The site on this cyclic nucleotide-binding domain-containing protein from Bacillota poses a mixed chemical problem. It combines a strand edge with open backbone hydrogen-bonding groups, nonpolar patches, and a helix where leucines and isoleucines sit among charged residues. A binder must cover the greasy surface without stranding the polar groups.

Target sequence: MSIKELSELIKLNPLFRNITPEEIEQLFSSDNYRIDKYTKDSIIYFQNEKCSSLDMLLSGTVVVQSINKDGNVLTISEFAKGDIIGLNLLFSQKCNYPMTIISKSDSIILHMKKEIIIELSMRKKDFLLMVLQYLSDRSVLLTDKIKLISGKSIRQLILDFLTYEYHIQGNSKIKLIKTKKELAEKFGIQRTSLSRELQKMREEGMIDYDRDWMETNVPNKRAWESSEKVECASKYTS

Starting minibinder, 69 residues: MKIKIVRGKFKDTKTGRIITVEAKLPEDADEEEIEIMLYKGLIAVYQLGLNQDNSDFYLEPYEVEIKEQ

The binder pairs its second strand with target residues 73 to 77, lays its first helix across the nonpolar surface, and runs the following loop past target Arg138 and Lys145. All structures and effects here are computed, not measured, and come from comparing how a structure prediction model rates each interface.

## Variant 1: Leu48Met

Leu48Met leaves computed binding about level. In the binder's helix, leucine packs against target Val64 and Pro98 and makes a backbone hydrogen bond with Gly86. Methionine preserves these and also reaches target Met99 and Ile101, to no evident benefit. Leucine stays.

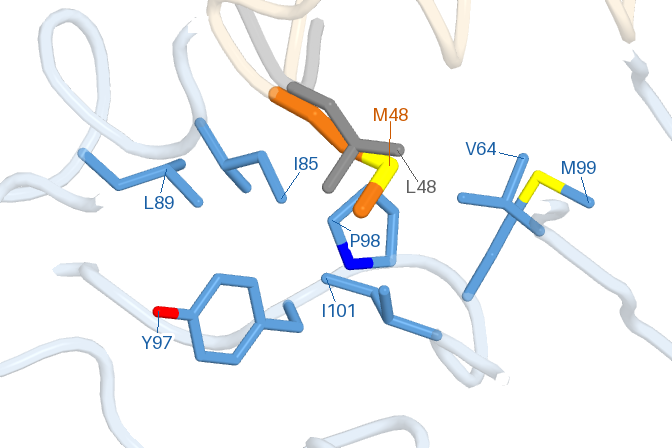
Leu48Met near target Val64, Pro98, Met99 and Ile101, with the old side chain gray, the new one orange and target residues blue. Throughout, dashed lines are the polar contacts of just the one model drawn; the text follows the consensus of the predictions, so the two can differ.

## Variant 2: Gln52Asp

Gln52Asp is predicted to diminish binding. The binder's loop glutamine hydrogen-bonds to the backbone of target Leu12 and Lys81 and rests against Gly82 and Asp83. Aspartate loses those contacts and brings a negative charge close to target Asp83. Lost bonds and repulsion probably both contribute, and the replacement is dropped.

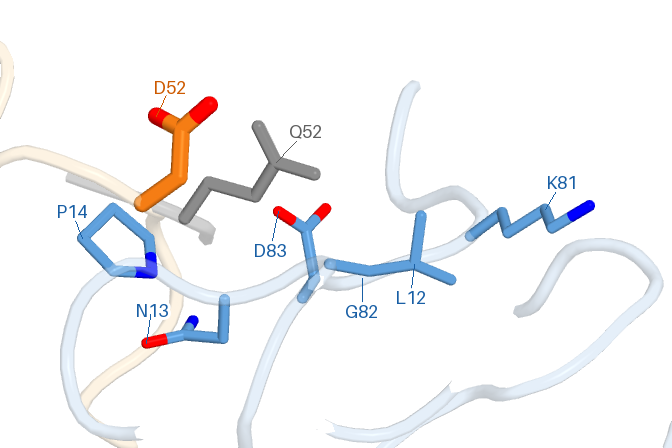
Gln52Asp with target Leu12, Lys81, Gly82 and Asp83.

## Variant 3: Arg17Lys, Gln47Thr, Gln52Val

Together, Arg17Lys, Gln47Thr and Gln52Val come out behind in the prediction. On the binder's strand, lysine fails to keep the arginine's salt bridge to target Asp83. Helix position 47 loses its backbone hydrogen bond to target Asn88 and its packing on Leu142. Valine trades the glutamine's hydrogen bonds for packing on target Asn13, Ile84 and Tyr134. Any of these could be responsible, and none is kept.

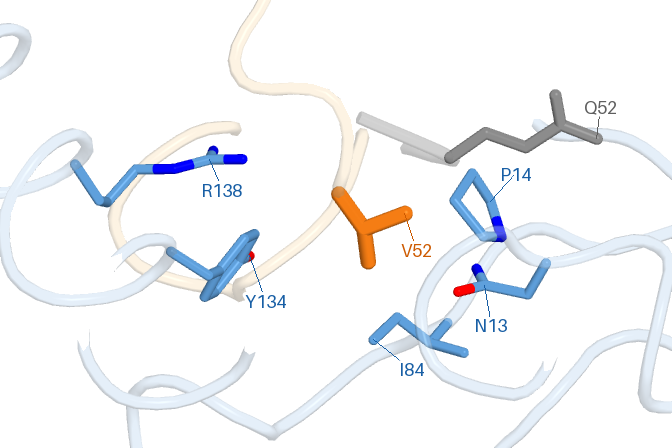
Gln52Val with target Asn13, Ile84 and Tyr134, the old binder superimposed on the new pose.

## Variant 4: Tyr58Glu

With Tyr58Glu, computed binding hardly moves. The binder's loop tyrosine only grazes target Lys145, and glutamate finds no lasting partner despite its complementary charge. A nearby lysine does not guarantee a salt bridge. The starting design is retained.

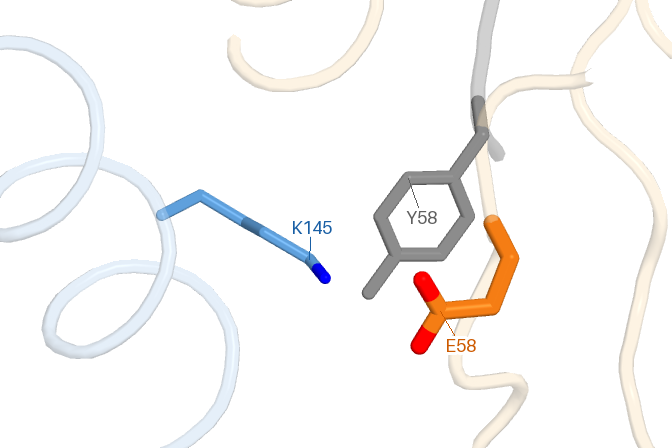
Tyr58Glu beside target Lys145.

## Variant 5: Ile36Arg, Asn54Val, Asp56Asn

Computed binding goes down sharply with Ile36Arg, Asn54Val and Asp56Asn. Arginine in the binder's helix still contacts target Ile149, but the loop gives up much. Binder Asn54 hydrogen-bonds to target Arg138 and the Tyr134 backbone, whereas valine merely brushes Leu141. Neutralizing binder Asp56 removes its salt bridge to target Lys145. These polar losses are the likeliest cause, though the replacements are not tested separately. All are discarded.

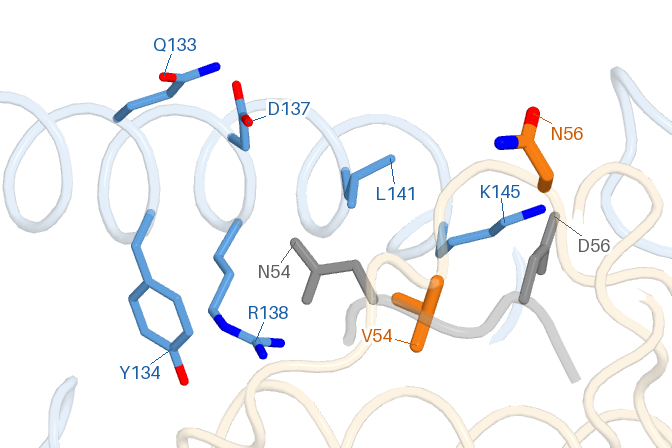
Asn54Val and Asp56Asn with target Tyr134, Arg138, Leu141 and Lys145.

## Variant 6: Thr20Glu, Gln47Met, Phe57Trp

The variant carrying Thr20Glu, Gln47Met and Phe57Trp scores below the best design so far and is set aside. Binder strand position 20 and loop position 57 keep their backbone hydrogen bonds to target Ser77 and Lys145, respectively. Methionine still packs on target Leu142, but the backbone bond from position 47 to Asn88 disappears. That modest change does not settle which replacement is costly.

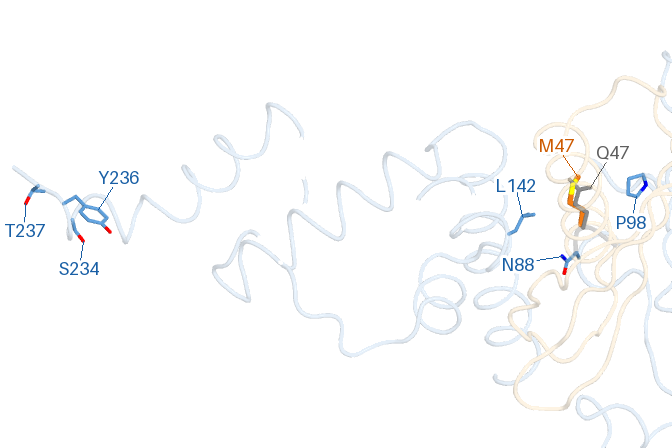
Gln47Met with target Asn88, Pro98 and Leu142.

## Variant 7: Met37Trp

Met37Trp is predicted to be tolerated, with no clear gain. Methionine in the binder's helix packs on target Leu74, and the broad indole ring extends this to Asn68 and Asn72. There seems to be room for an aromatic ring, but methionine remains.

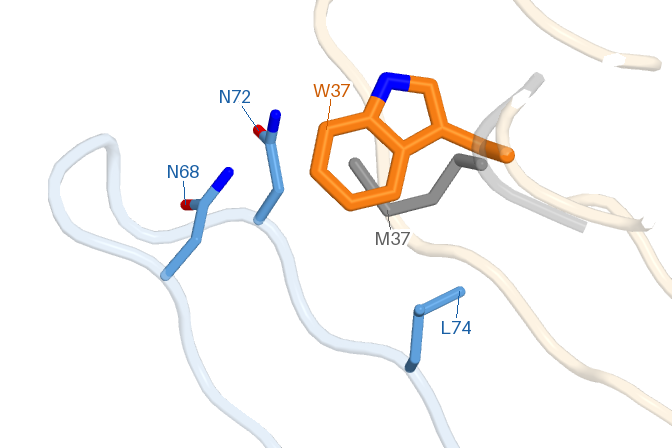
Met37Trp with target Asn68, Asn72 and Leu74.

## Variant 8: Glu22Met, Tyr39Phe, Leu42Asn

Combining Glu22Met, Tyr39Phe and Leu42Asn is predicted to be damaging. Binder strand position 22 keeps its backbone pairing with target Thr75 and adds packing there. In the helix, phenylalanine covers target Leu148 and Ile149 as tyrosine does. The clearest loss is at binder position 42, where leucine packs on target Lys145 and asparagine scarcely reaches it. Lysine's hydrocarbon stem may prefer a nonpolar neighbor. The set is rejected.

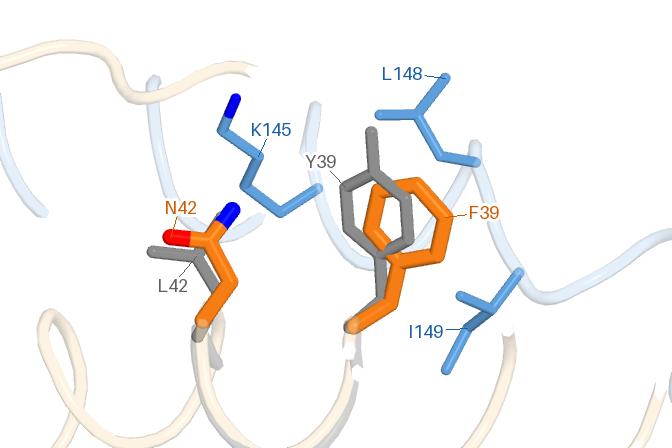
Tyr39Phe and Leu42Asn with target Lys145, Leu148 and Ile149.

## Variant 9: Val45Ala

Computed binding falls with Val45Ala. Valine in the binder's helix spans target Ile76 and Phe79, while alanine reaches only Ile76. Trimming the side chain probably leaves this nonpolar patch underfilled, and valine is kept.

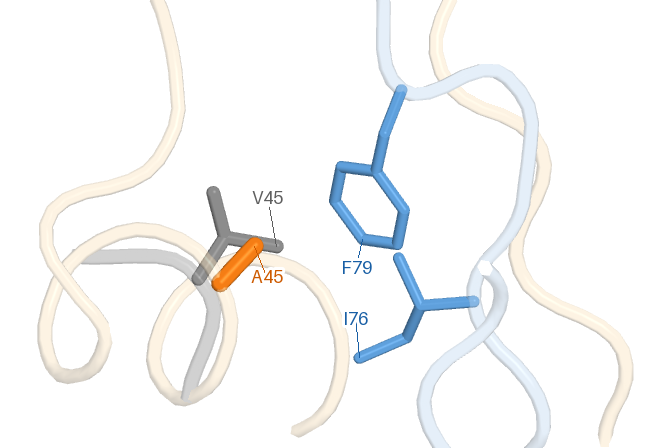
Val45Ala with target Ile76 and Phe79.

## Variant 10: Lys24Arg

Lys24Arg makes little difference in the prediction. Either residue pairs the binder's strand with target Val73 through the backbone, and arginine adds some packing on that valine. The main chain appears to do the work, so the starting design remains the best design so far.

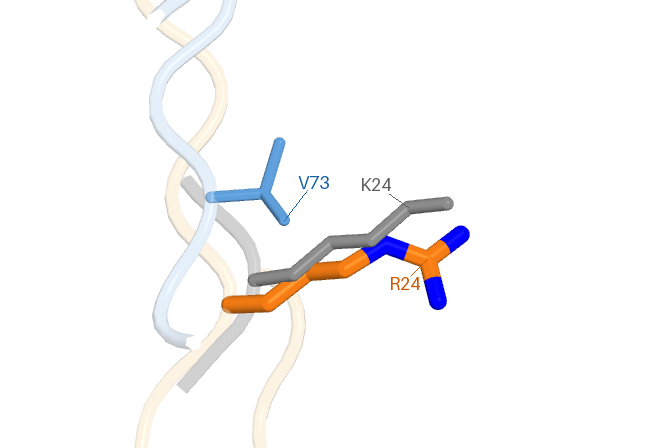
Lys24Arg beside target Val73.

## Variant 11: Thr20Asn, Ala29Asp, Gln52Phe

Thr20Asn, Ala29Asp and Gln52Phe together are predicted to boost binding, and all are carried forward. Binder position 20 keeps its backbone pairing with target Ser77, and the new loop aspartate only skims Asn72. Phenylalanine exchanges the glutamine's hydrogen bonds for packing on target Asn13, Pro14, Leu15, Ile84 and Tyr134. The ring fills this largely nonpolar patch more fully than valine does in variant 3, which makes it a plausible but unproven source of the gain.

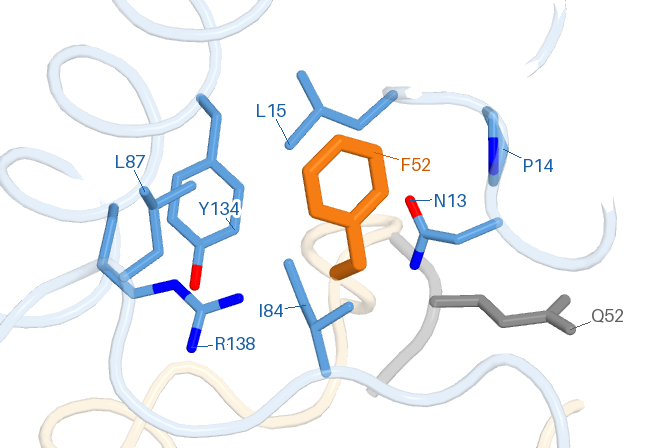
Gln52Phe with target Asn13, Pro14, Leu15, Ile84 and Tyr134.

## Variant 12: Tyr39Trp, Gly49Thr, Leu50Tyr

With Tyr39Trp, Gly49Thr and Leu50Tyr, the design comes out far behind in the prediction. The binder's pose shifts. Its helix tyrosine lies along target Lys145, Leu148, Ile149 and Lys152, but tryptophan holds only Ile149. In the loop, threonine now meets target Phe79, while position 50 leaves Phe79, Ile85 and Arg138 for Leu87, Asn88 and Tyr134. Added bulk in this turn may force the move. None of the replacements is kept.

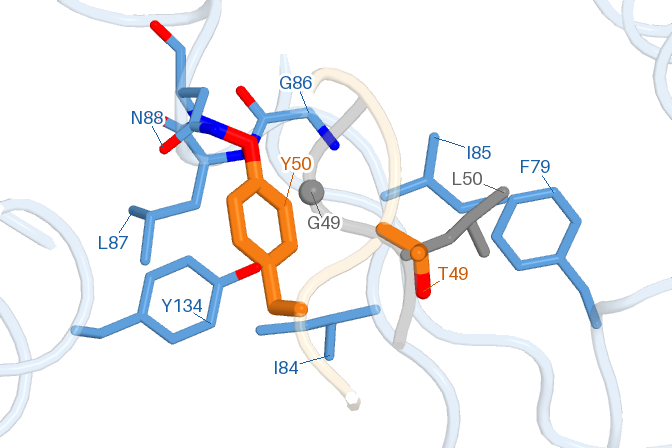
Gly49Thr and Leu50Tyr with target Phe79, Ile85, Leu87, Asn88 and Tyr134, the old binder superimposed on the new pose.

## Variant 13: Glu22Leu, Gln47Thr, Leu48Met

The combination of Glu22Leu, Gln47Thr and Leu48Met scores level with the best design so far and is not adopted. Binder position 22 still pairs with target Thr75. Gln47 of the binder is by now only loosely engaged, and threonine packs on target Pro98. Methionine exchanges target Tyr97 for Ile101. Threonine's acceptance here hints that the other replacements cause the drop in variant 3, though the backgrounds differ.

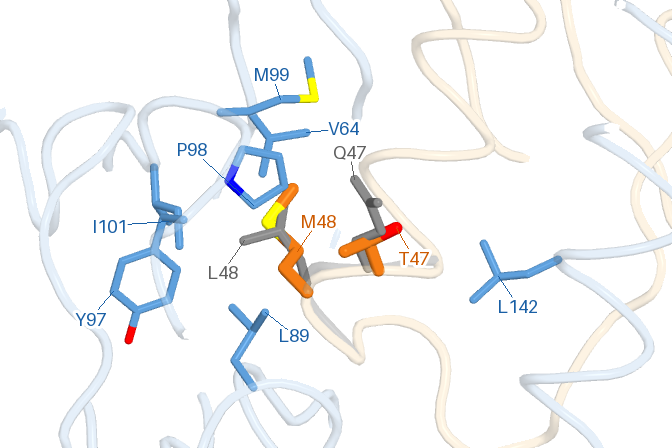
Gln47Thr and Leu48Met with target Val64, Tyr97, Pro98, Met99 and Ile101.

## Variant 14: Asn51Pro

Computed binding goes up with Asn51Pro, which joins the best design so far. This binder loop position keeps its backbone hydrogen bond to target Arg138 and gains packing on Phe79. Neighboring binder Leu50 and Phe52 pick up contacts with target Asp83. Proline restricts backbone rotation and may hold the loop in a shape that suits the site.

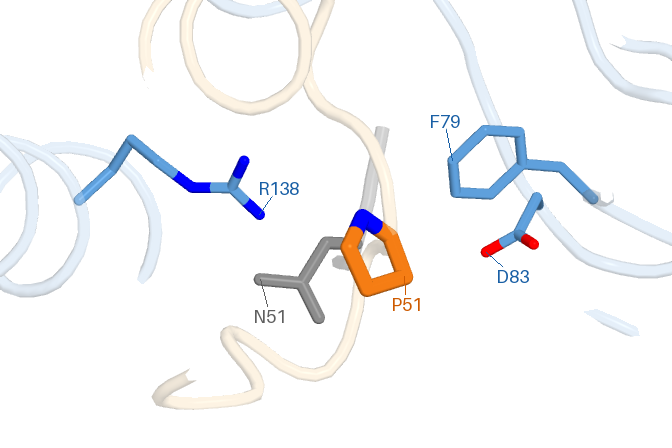
Asn51Pro with target Phe79, Asp83 and Arg138.

## Variant 15: Ile19Leu, Met37Phe, Ala44Met

As a group, Ile19Leu, Met37Phe and Ala44Met are predicted to be advantageous, and they are kept. On the binder's strand, leucine covers target Ile76 and Phe79 just as isoleucine does. In the helix, Met37 has only glancing contact with target Leu74, whereas phenylalanine packs on Asn72, Val73 and Leu74. Methionine at binder position 44 adds target Ser66 to alanine's contacts with Pro98 and Met99. Fuller packing may outweigh the lost salt bridge between binder Glu35 and target Lys152. Since tryptophan at 37 brings no gain in variant 7, a ring there need not be the explanation.

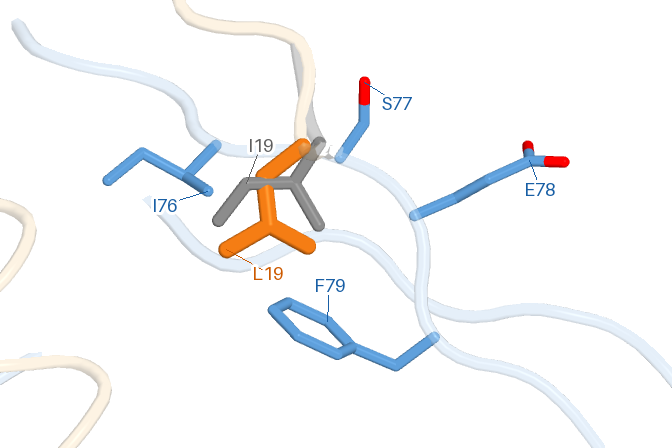
Ile19Leu with target Ile76 and Phe79.

## What the predictions favor

Variant 15 is the best design overall. It scores far above the start, and its interface is predicted with confidence. It carries Ile19Leu, Thr20Asn, Ala29Asp, Met37Phe, Ala44Met, Asn51Pro and Gln52Phe.

Final sequence: MKIKIVRGKFKDTKTGRILNVEAKLPEDDDEEEIEIFLYKGLIMVYQLGLPFDNSDFYLEPYEVEIKEQ

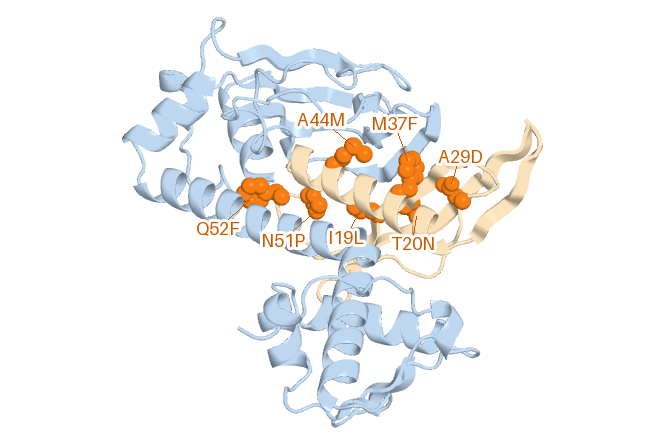
The whole final complex, with the target pale blue, the binder pale orange and side chains that differ from the start shown as orange spheres.

The predictions favor a binder strand that pairs through its backbone at positions 20, 22 and 24, where side chains have some freedom, with nonpolar residues at 19 and 21 facing target Leu74, Ile76 and Phe79. The binder's helix supplies most of the remaining packing. Val45 bridges target Ile76 and Phe79, leucine or methionine fits at 48, and Tyr39, Leu42, Ile43 and Tyr46 line the target helix. Larger nonpolar side chains at 37 and 44 are favored in combination with Leu19.

In the binder's loop, the favored pattern is compact Gly49 and Leu50, a rigid Pro51, and an aromatic ring at 52. Polar partners are retained for the target's charges: binder Arg17 for Asp83, Asn54 for Arg138 and Asp56 for Lys145.

Single replacements argue against aspartate at binder position 52 and against shrinking Val45. Grouped replacements, with less certainty about the cause, warn against a short polar residue at 42, added bulk at 39, 49 and 50, and removing the polar partners at 17, 54 and 56.